# Fitting a helical minibinder to an XdhC family protein

Our target is an XdhC family protein from Pseudomonadota, possibly just one domain of it: MSNEPNILDPLKIAETWCNDGRKVALATVIETWGSAPRPIGSHLVIDEEGNFQGSVSGGCVEGAVIAEAMDIIESGTPKILEFGVADETAWRVGLSCGGRIRVYVERVDG

We start from this 89-residue minibinder: SLEAREKLVTLAKSGEFMARDLLEKGGKMSEETRKERMRLFFILLRIIANNIKDEELREELLEEAKKIKYDDKEQYEIVFSIVERAINQ

The two are predicted to dock like this:
């Protein structure tokens, strides 16, 4: 069976972007409830221009996390974000946002 | 490039979820919470705009984004139709 695309390892991407001189935030799913789209430990890596790799919700809240990351990159103060995506599903876009998740977002120092 | 287009698609999908949340729950939010959510939404729209190569579409998006109010379904549709056009270039 084909491999997961291991070349898209968010932690390695975070290291690479830091080594390239980018300001980087790392978002990590730390709690899930219900039918959350991504498991605990899933990452989203974000740079200062809004470039990103990985996923915390399969497209549901990535934009919100990226927008929050802009502040966190500048402040250096981590945040815990909570999204109740499953309670309001029936979204026609993707149909995939289930459950509730808690995401820890922090600036990464290279 | 393919990576750039896929990024725009992901940002657009997430932006549509944010807009839907504001439409459905914004009236029940405190004014403080609603303003913060709108601020974050505008940050995302600016990031989306920066990912649109067509200068006319980028400027159209930014102009229409200024008109958004949290409960204006039609204005959200206008904004995301511009994004969809950019995705399909």
């Amino acid at each position: 069976m084909s491999n997961e695309p291991n070349i898209l390892d968010p932690l390695k991407i975070a290291e690479t972007w830091c080594n390239d001189g980018r300001k980087v935030a790392l978002a990590t799913v730390i709690e899930t409830w219900g039918s959350a789209p991504r498991p605990i430990g899933s990452h989203l890596v974000i740079d200062e221009e809004g470039n990103f790799q990985g996923s915390v919700s399969g497209g549901c809240v990535e934009g919100a996390v990226i927008a929050e990351a802009m502040d966190i990159i500048e402040s250096g103060t981590p945040k815990i974000l909570e999204f109740g995506v499953a309670d309001e599903t029936a979204w026609r876009v993707g149909l995939s946002c289930g459950g509730r998740i808690r995401v820890y977002v922090e600036r990464v120092d290279g | 490039s393919l990576e750039a287009r896929e990024k725009l698609v992901t940002l657009a999908k997430s932006g549509e979820f944010m807009a839907r949340d504001l439409l459905e729950k914004g009236g029940k939010m405190s004014e403080e919470t609603r303003k913060e959510r709108m601020r974050l939404f505008f940050i995302l729209l600016r990031i989306i705009a920066n990912n649109i190569k067509d200068e006319e579409l980028r400027e159209e998006l930014l102009e229409e984004a200024k008109k958004i109010k949290y409960d204006d379904k039609e204005q959200y549709e206008i904004v995301f139709s511009i994004v969809e056009r950019a995705i399909n270039q």

The site has a helix at its center, running from target Val61 to Asp71. It presents small residues (Gly63, Ala64, Ala67) and acidic ones (Glu62, Glu68, Asp71). Nearby are a strand carrying Phe52 and Gln53, and loops carrying Cys60, Trp91 and Arg92. The binder's first helix reaches from the strand to these loops, while its second lies mainly against the target helix.

Every structure and outcome here reflects a computer prediction of the interface, with nothing measured at the bench. Each variant is built on the best design so far and compared with it.

## The charged side of the site

We begin on the binder's second helix with Glu36 to Asp, which is expected to give a weaker binder. Glu36 sits near the target's Glu68 and Asp71, acid beside acid. The shorter aspartate stays near Glu68, leaves Asp71 and forms a salt bridge with target Arg92. That sounds favorable, so the contacts don't explain the result. We keep the glutamate.

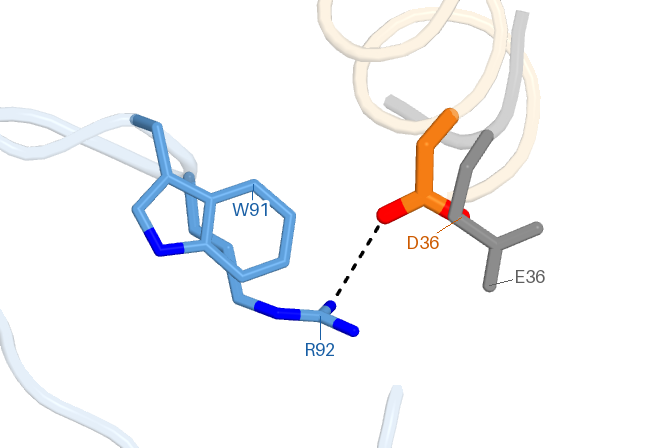
Binder Glu36 to Asp, with the old side chain in gray, the new one in orange, and target Trp91 and Arg92 in blue. Throughout, dashed lines are the polar contacts of just the one model drawn; the description keeps to bonds found in a majority of the models.

On the first helix, changing Asp21 to Glu is expected to make a much weaker binder. The aspartate only grazes target Trp91, and the glutamate finds no lasting partner. The charge is unchanged, so perhaps the extra length fits poorly, though so faint a contact hardly accounts for so large a drop.

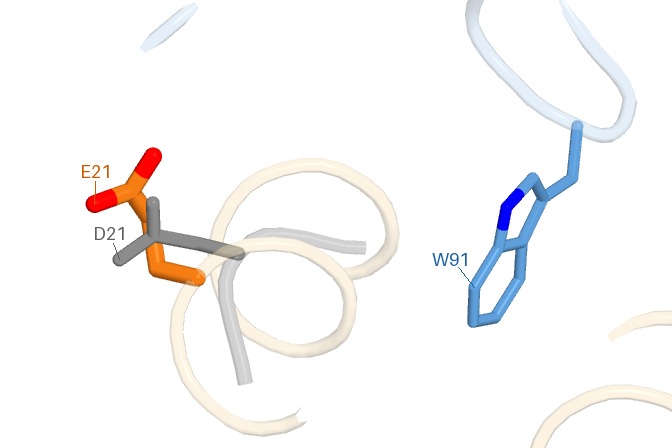
Binder Asp21 to Glu, shown with target Trp91.

Back on the second helix, we take Leu40 to Lys, and the prediction is a stronger binder. Leucine rests against target Ala67 and Glu68. Lysine preserves that packing and adds salt bridges to Glu68 and Asp71, although it also comes near the target's positive Lys79. Its hydrocarbon stem probably stands in for leucine while its charged tip complements the acids. We carry Lys40 forward.

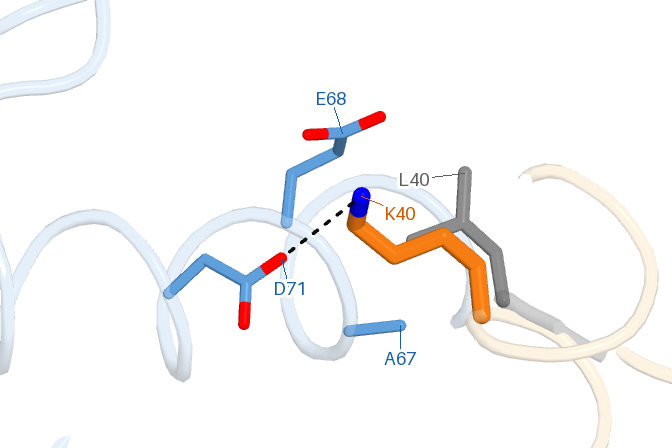
Binder Leu40 to Lys beside target Ala67, Glu68 and Asp71.

Next comes Glu16 to Asn on the first helix. This variant is expected to be a weaker binder. Glu16 forms a salt bridge with target Arg92, whereas the shorter, neutral asparagine makes no consistent contact. The likely cost is giving up an interaction with nothing gained in return.

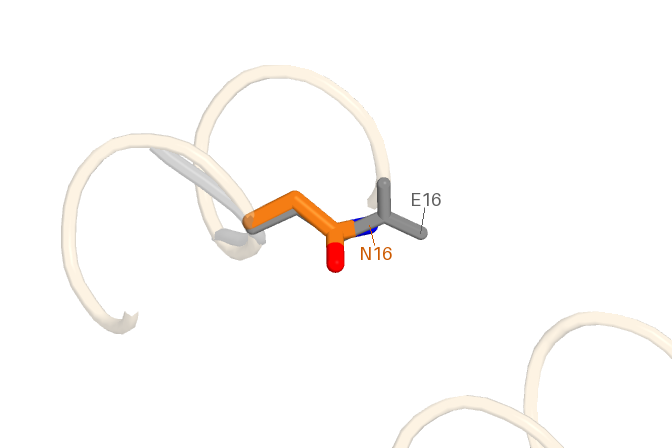
Binder Glu16 to Asn, with the old binder laid onto the new pose and no target residue close enough to draw.

## The packed center and its borders

With Met18 to Thr, also on the first helix, we expect a much weaker binder. Methionine lies against target Ala64, and with threonine the binder can no longer be placed reliably on the target. A long, flexible side chain may be needed to reach so small a residue. Threonine is short and branches near the backbone, which also suits a helix less well.

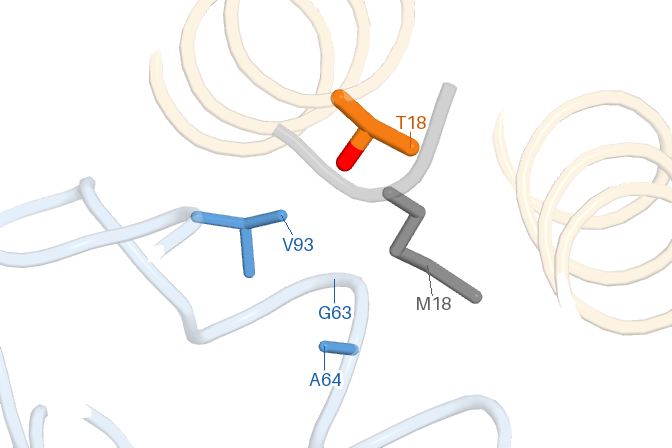
Binder Met18 to Thr among target Gly63, Ala64 and Val93.

Now we change both helices, Thr10 to Leu and Ile47 to Tyr, and the result is predicted to be a much weaker binder. Thr10 had touched target Phe52 and Glu62, and Ile47 had nestled against Gly50 and Met70. The new arrangement is too uncertain for us to read contacts from it. Both replacements are larger, so crowding is plausible, but we can't assign it to either one.

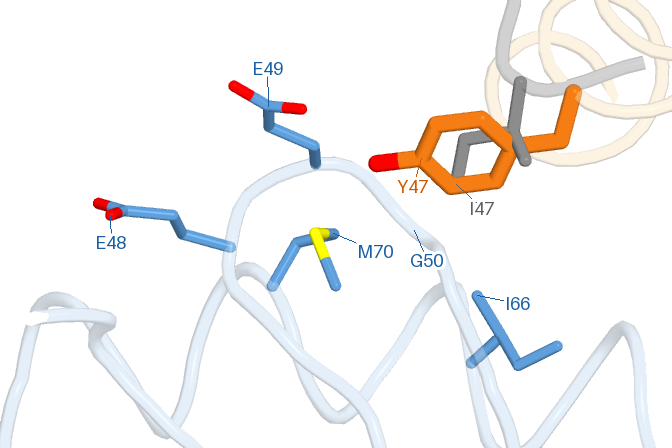
Binder Ile47 to Tyr, with target Glu48, Glu49, Gly50, Ile66 and Met70.

Pairing Leu11 to Trp with Lys40 to Met is likewise expected to yield a far weaker binder. Before the change, Leu11 on the first helix leans on target Phe52, and Lys40 pairs with Glu68 and Asp71. Afterward, no dependable binding position emerges. Tryptophan adds considerable bulk and methionine cannot form salt bridges, so either or both could be responsible.

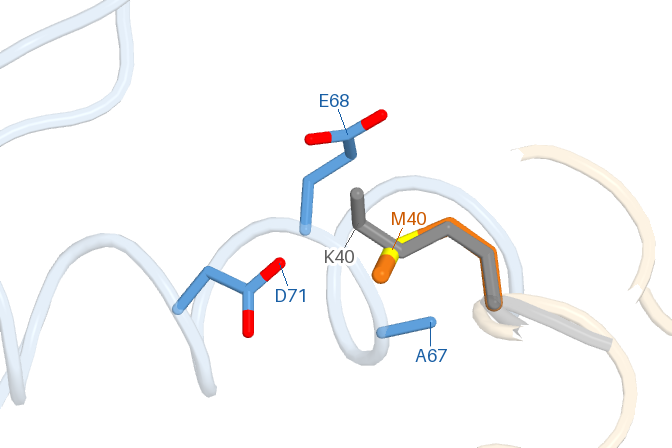
Binder Lys40 to Met near target Ala67, Glu68 and Asp71, with the variant laid onto the earlier design's pose.

On the first helix, we combine Lys13 to Gln with Glu16 to Lys. Together they are expected to make a stronger binder. Position 13 trades packing against target Val93 for packing against Gly59. Position 16 gives up its salt bridge to Arg92 and finds no regular partner, while binder Ser14 loses a hydrogen bond to the Gly59 backbone and its packing against Gly63.

These contacts don't readily explain the gain, and neither mutation can take the credit alone. They do qualify our reading of the asparagine variant, since the salt bridge from position 16 is dispensable in this combination. Gln13 and Lys16 join Lys40 in the best design so far.

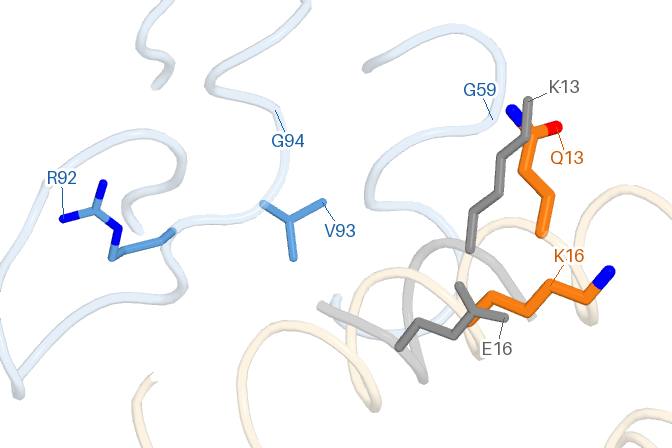
Binder Lys13 to Gln and Glu16 to Lys, with target Gly59, Arg92, Val93 and Gly94.

What about Lys40 to Arg together with Ile47 to Met? We expect a much weaker binder. Lys40 had engaged the target's Glu68 and Asp71, and Ile47 its Gly50 and Met70, but the variant has no trustworthy placement. One mutation preserves positive charge and the other hydrophobic character, which suggests that shape matters at one or both positions.

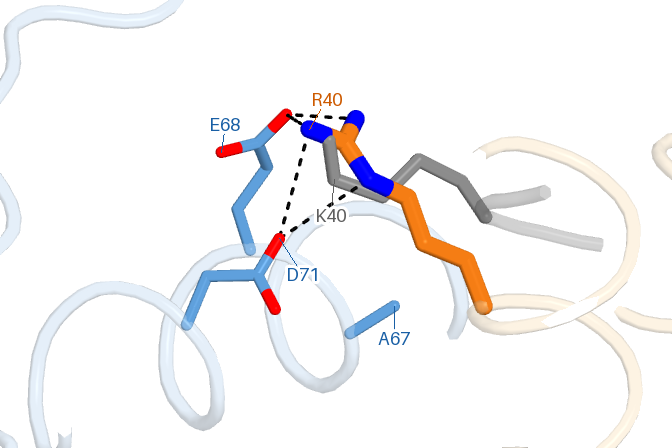
Binder Lys40 to Arg alongside target Ala67, Glu68 and Asp71.

Taking Leu11 to Gly and Leu44 to Asn gives what is predicted to be a far weaker binder. Position 11 loses its hold on target Phe52, and position 44, on the second helix, goes from resting on Gly63 to merely brushing it. The binder shifts, and its Ser14 gains a hydrogen bond to the Gly59 backbone while losing that to Cys60. Binder Met18 and Lys25 also part from target Trp91 and Arg92, respectively. One or both leucines probably help seat the helices.

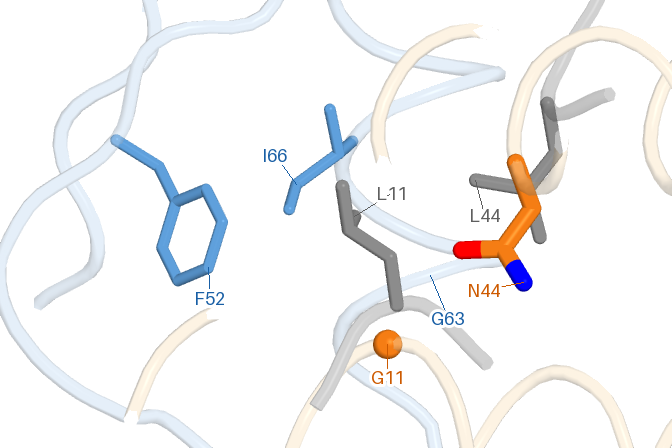
Binder Leu44 to Asn and Leu11 to Gly, with target Phe52, Gly63 and Ile66.

## The loops and the acidic patch

In a binder loop, Asp54 to Ser is expected to produce a weaker binder. Neither residue keeps in touch with the target, and elsewhere binder Lys40 gains packing against target Trp91. The contacts offer no explanation, although an effect on the binder's own loop is conceivable.

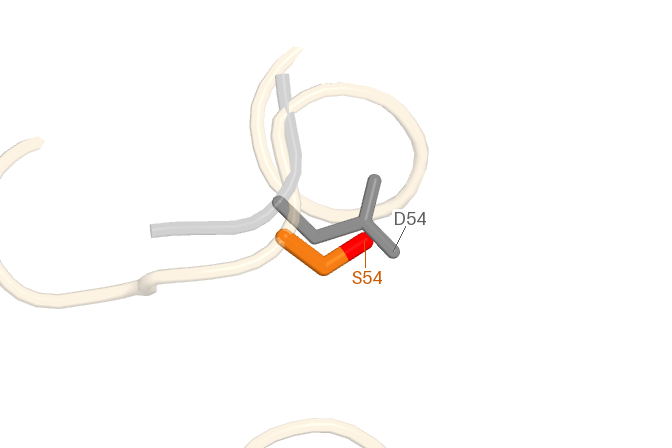
Binder Asp54 to Ser, with no target residue near enough to be drawn.

Changing Phe17 to Tyr on the first helix leaves the expected binding strength about the same. Either ring sits against target Cys60 and Val93, and the added hydroxyl appears to contribute little. We stay with phenylalanine.

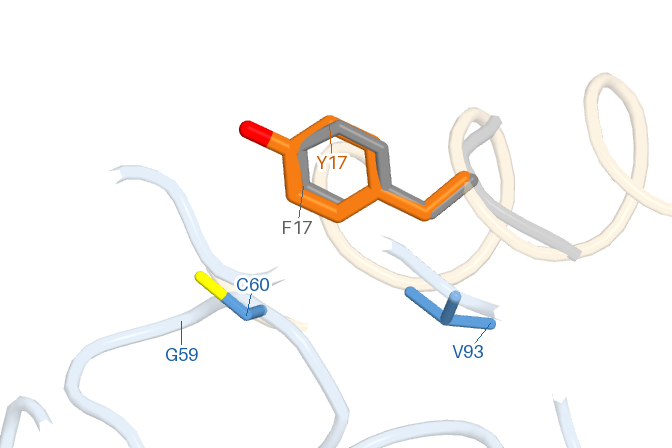
Binder Phe17 to Tyr next to target Gly59, Cys60 and Val93.

Here is Lys40 to Phe on its own, and it is expected to be a much weaker binder. The ring lies against target Ala67, Glu68, Asp71 and Trp91, and binder Glu36 no longer sits close to the like-charged Asp71. But lysine's salt bridges are gone. Covering carboxylates with a bulky, nonpolar ring probably costs them water without supplying a partner, so broad packing can be a poor trade.

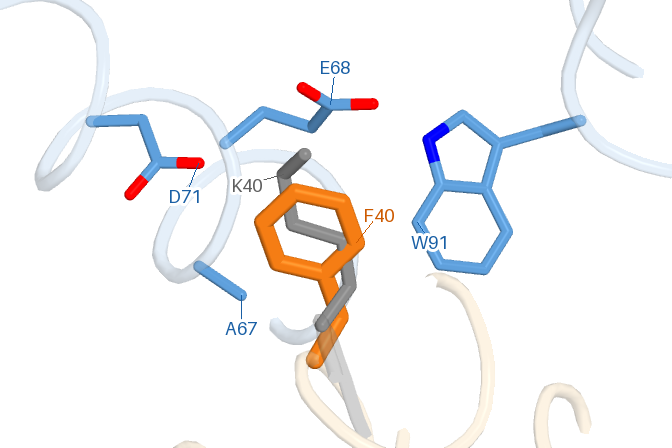
Binder Lys40 to Phe amid target Ala67, Glu68, Asp71 and Trp91.

## Along the target's strand

On the binder's second helix, Asn51 to Arg is expected to give a stronger binder. The asparagine has no sustained contact with the target. Arginine hydrogen-bonds to the backbone of target Gly50, and both touches and hydrogen-bonds to the target's own Asn51. Binder Lys7 also gains a hydrogen bond to Gln53. Arginine's length seems to bring its hydrogen-bond donors within reach of the strand, and we carry it forward.

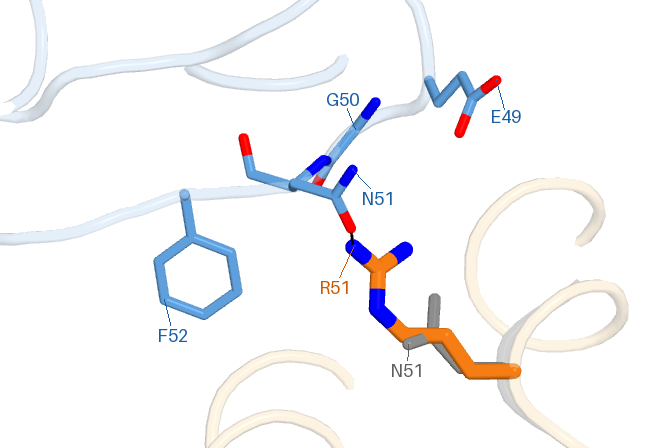
Binder Asn51 to Arg, with the target's Glu49, Gly50, Asn51 and Phe52.

On the first helix we try Thr10 to Arg, and the expectation is a weaker binder. Threonine fits against target Phe52 and Glu62. Arginine still touches Phe52, forms a salt bridge with Glu62 and hydrogen-bonds to the backbone of target Gly54. However, binder Lys7 loses its hydrogen bond to Gln53. That loss, or the cost of accommodating a long side chain, may outweigh the new contacts.

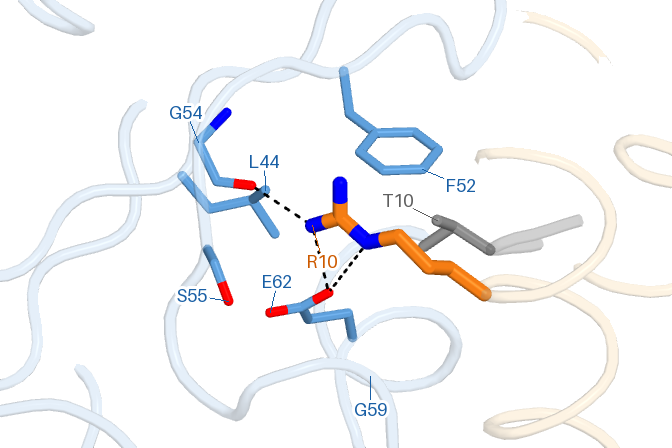
Binder Thr10 to Arg among target Leu44, Phe52, Gly54, Ser55, Gly59 and Glu62.

With Leu11 to Met, the binder is expected to be about as strong as before. Methionine meets target Phe52 just as leucine does. Elsewhere, binder Phe17 gains contact with Val93, and Arg51 loses its hydrogen bond to the Gly50 backbone. The position seems to accept another hydrophobic side chain of similar size, but leucine stays.

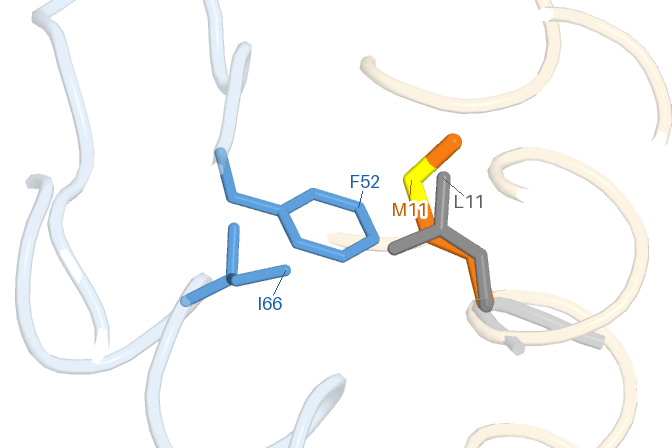
Binder Leu11 to Met beside target Phe52 and Ile66.

Combining Lys7 to Ser with Asp21 to Ile, both on the first helix, is predicted to make a far weaker binder. Serine still touches target Phe52, but lacks lysine's hydrogen bonds to the Phe52 backbone and Gln53. Asp21 by now rests against target Arg92, while isoleucine settles on no partner. Binder Phe17 picks up Val61, and Thr10 loses Glu62. The missing hydrogen bonds are a plausible cause, but position 21 has already proved sensitive by itself, so we can't separate the effects.

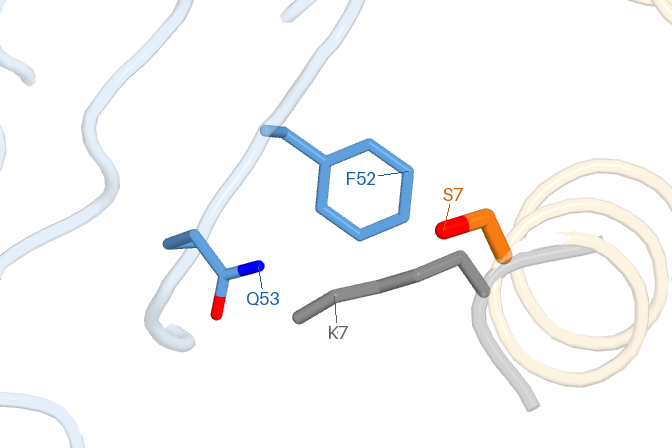
Binder Lys7 to Ser, shown with target Phe52 and Gln53.

## The interface as a whole

The best design overall carries Lys13 to Gln, Glu16 to Lys, Leu40 to Lys and Asn51 to Arg. It is expected to be a much stronger binder than the starting design, and its interface is predicted with confidence.

Here is its sequence: SLEAREKLVTLAQSGKFMARDLLEKGGKMSEETRKERMRKFFILLRIIANRIKDEELREELLEEAKKIKYDDKEQYEIVFSIVERAINQ

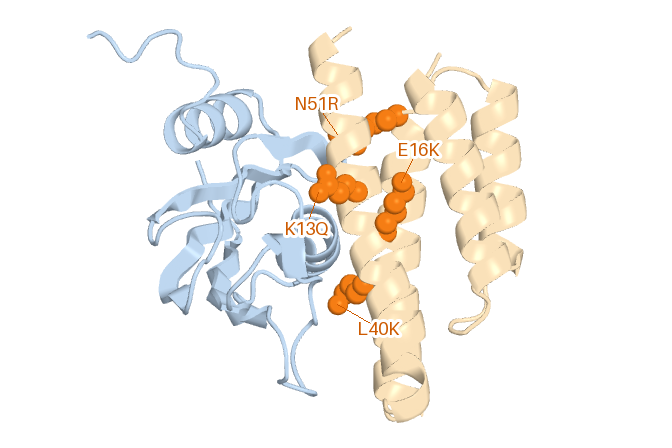
The whole final complex, with the target in pale blue, the binder in pale orange and the side chains that differ from the start as orange spheres.

So what does this target want? In the center, the predictions favor hydrophobic side chains that fit closely. Binder position 11 takes leucine or methionine against target Phe52, and position 17 takes phenylalanine or tyrosine against Cys60. Position 18 favors the long methionine, which reaches Ala64 and Trp91. Binder Ile43, Leu44 and Ile47 cover the target helix, although none is tested alone.

Around that center, the predictions favor polar side chains that reach particular partners: lysine at binder position 40 for target Glu68 and Asp71, and arginine at 51 for target Gly50 and Asn51. Binder Glu3 and Lys7 also hydrogen-bond to the strand, Ser14 bonds to the backbone at Gly59 and Gly63, and Arg39 pairs with Asp71. Gln13 and Lys16 are supported only as a pair.

The predictions argue against phenylalanine at binder position 40, threonine at 18 and arginine at 10. With less certainty about the individual positions, they also discourage enlarging or stripping away the central hydrophobic side chains. And they favor leaving binder Asp21, Glu36 and Asp54 alone, since even modest substitutions there are expected to weaken binding.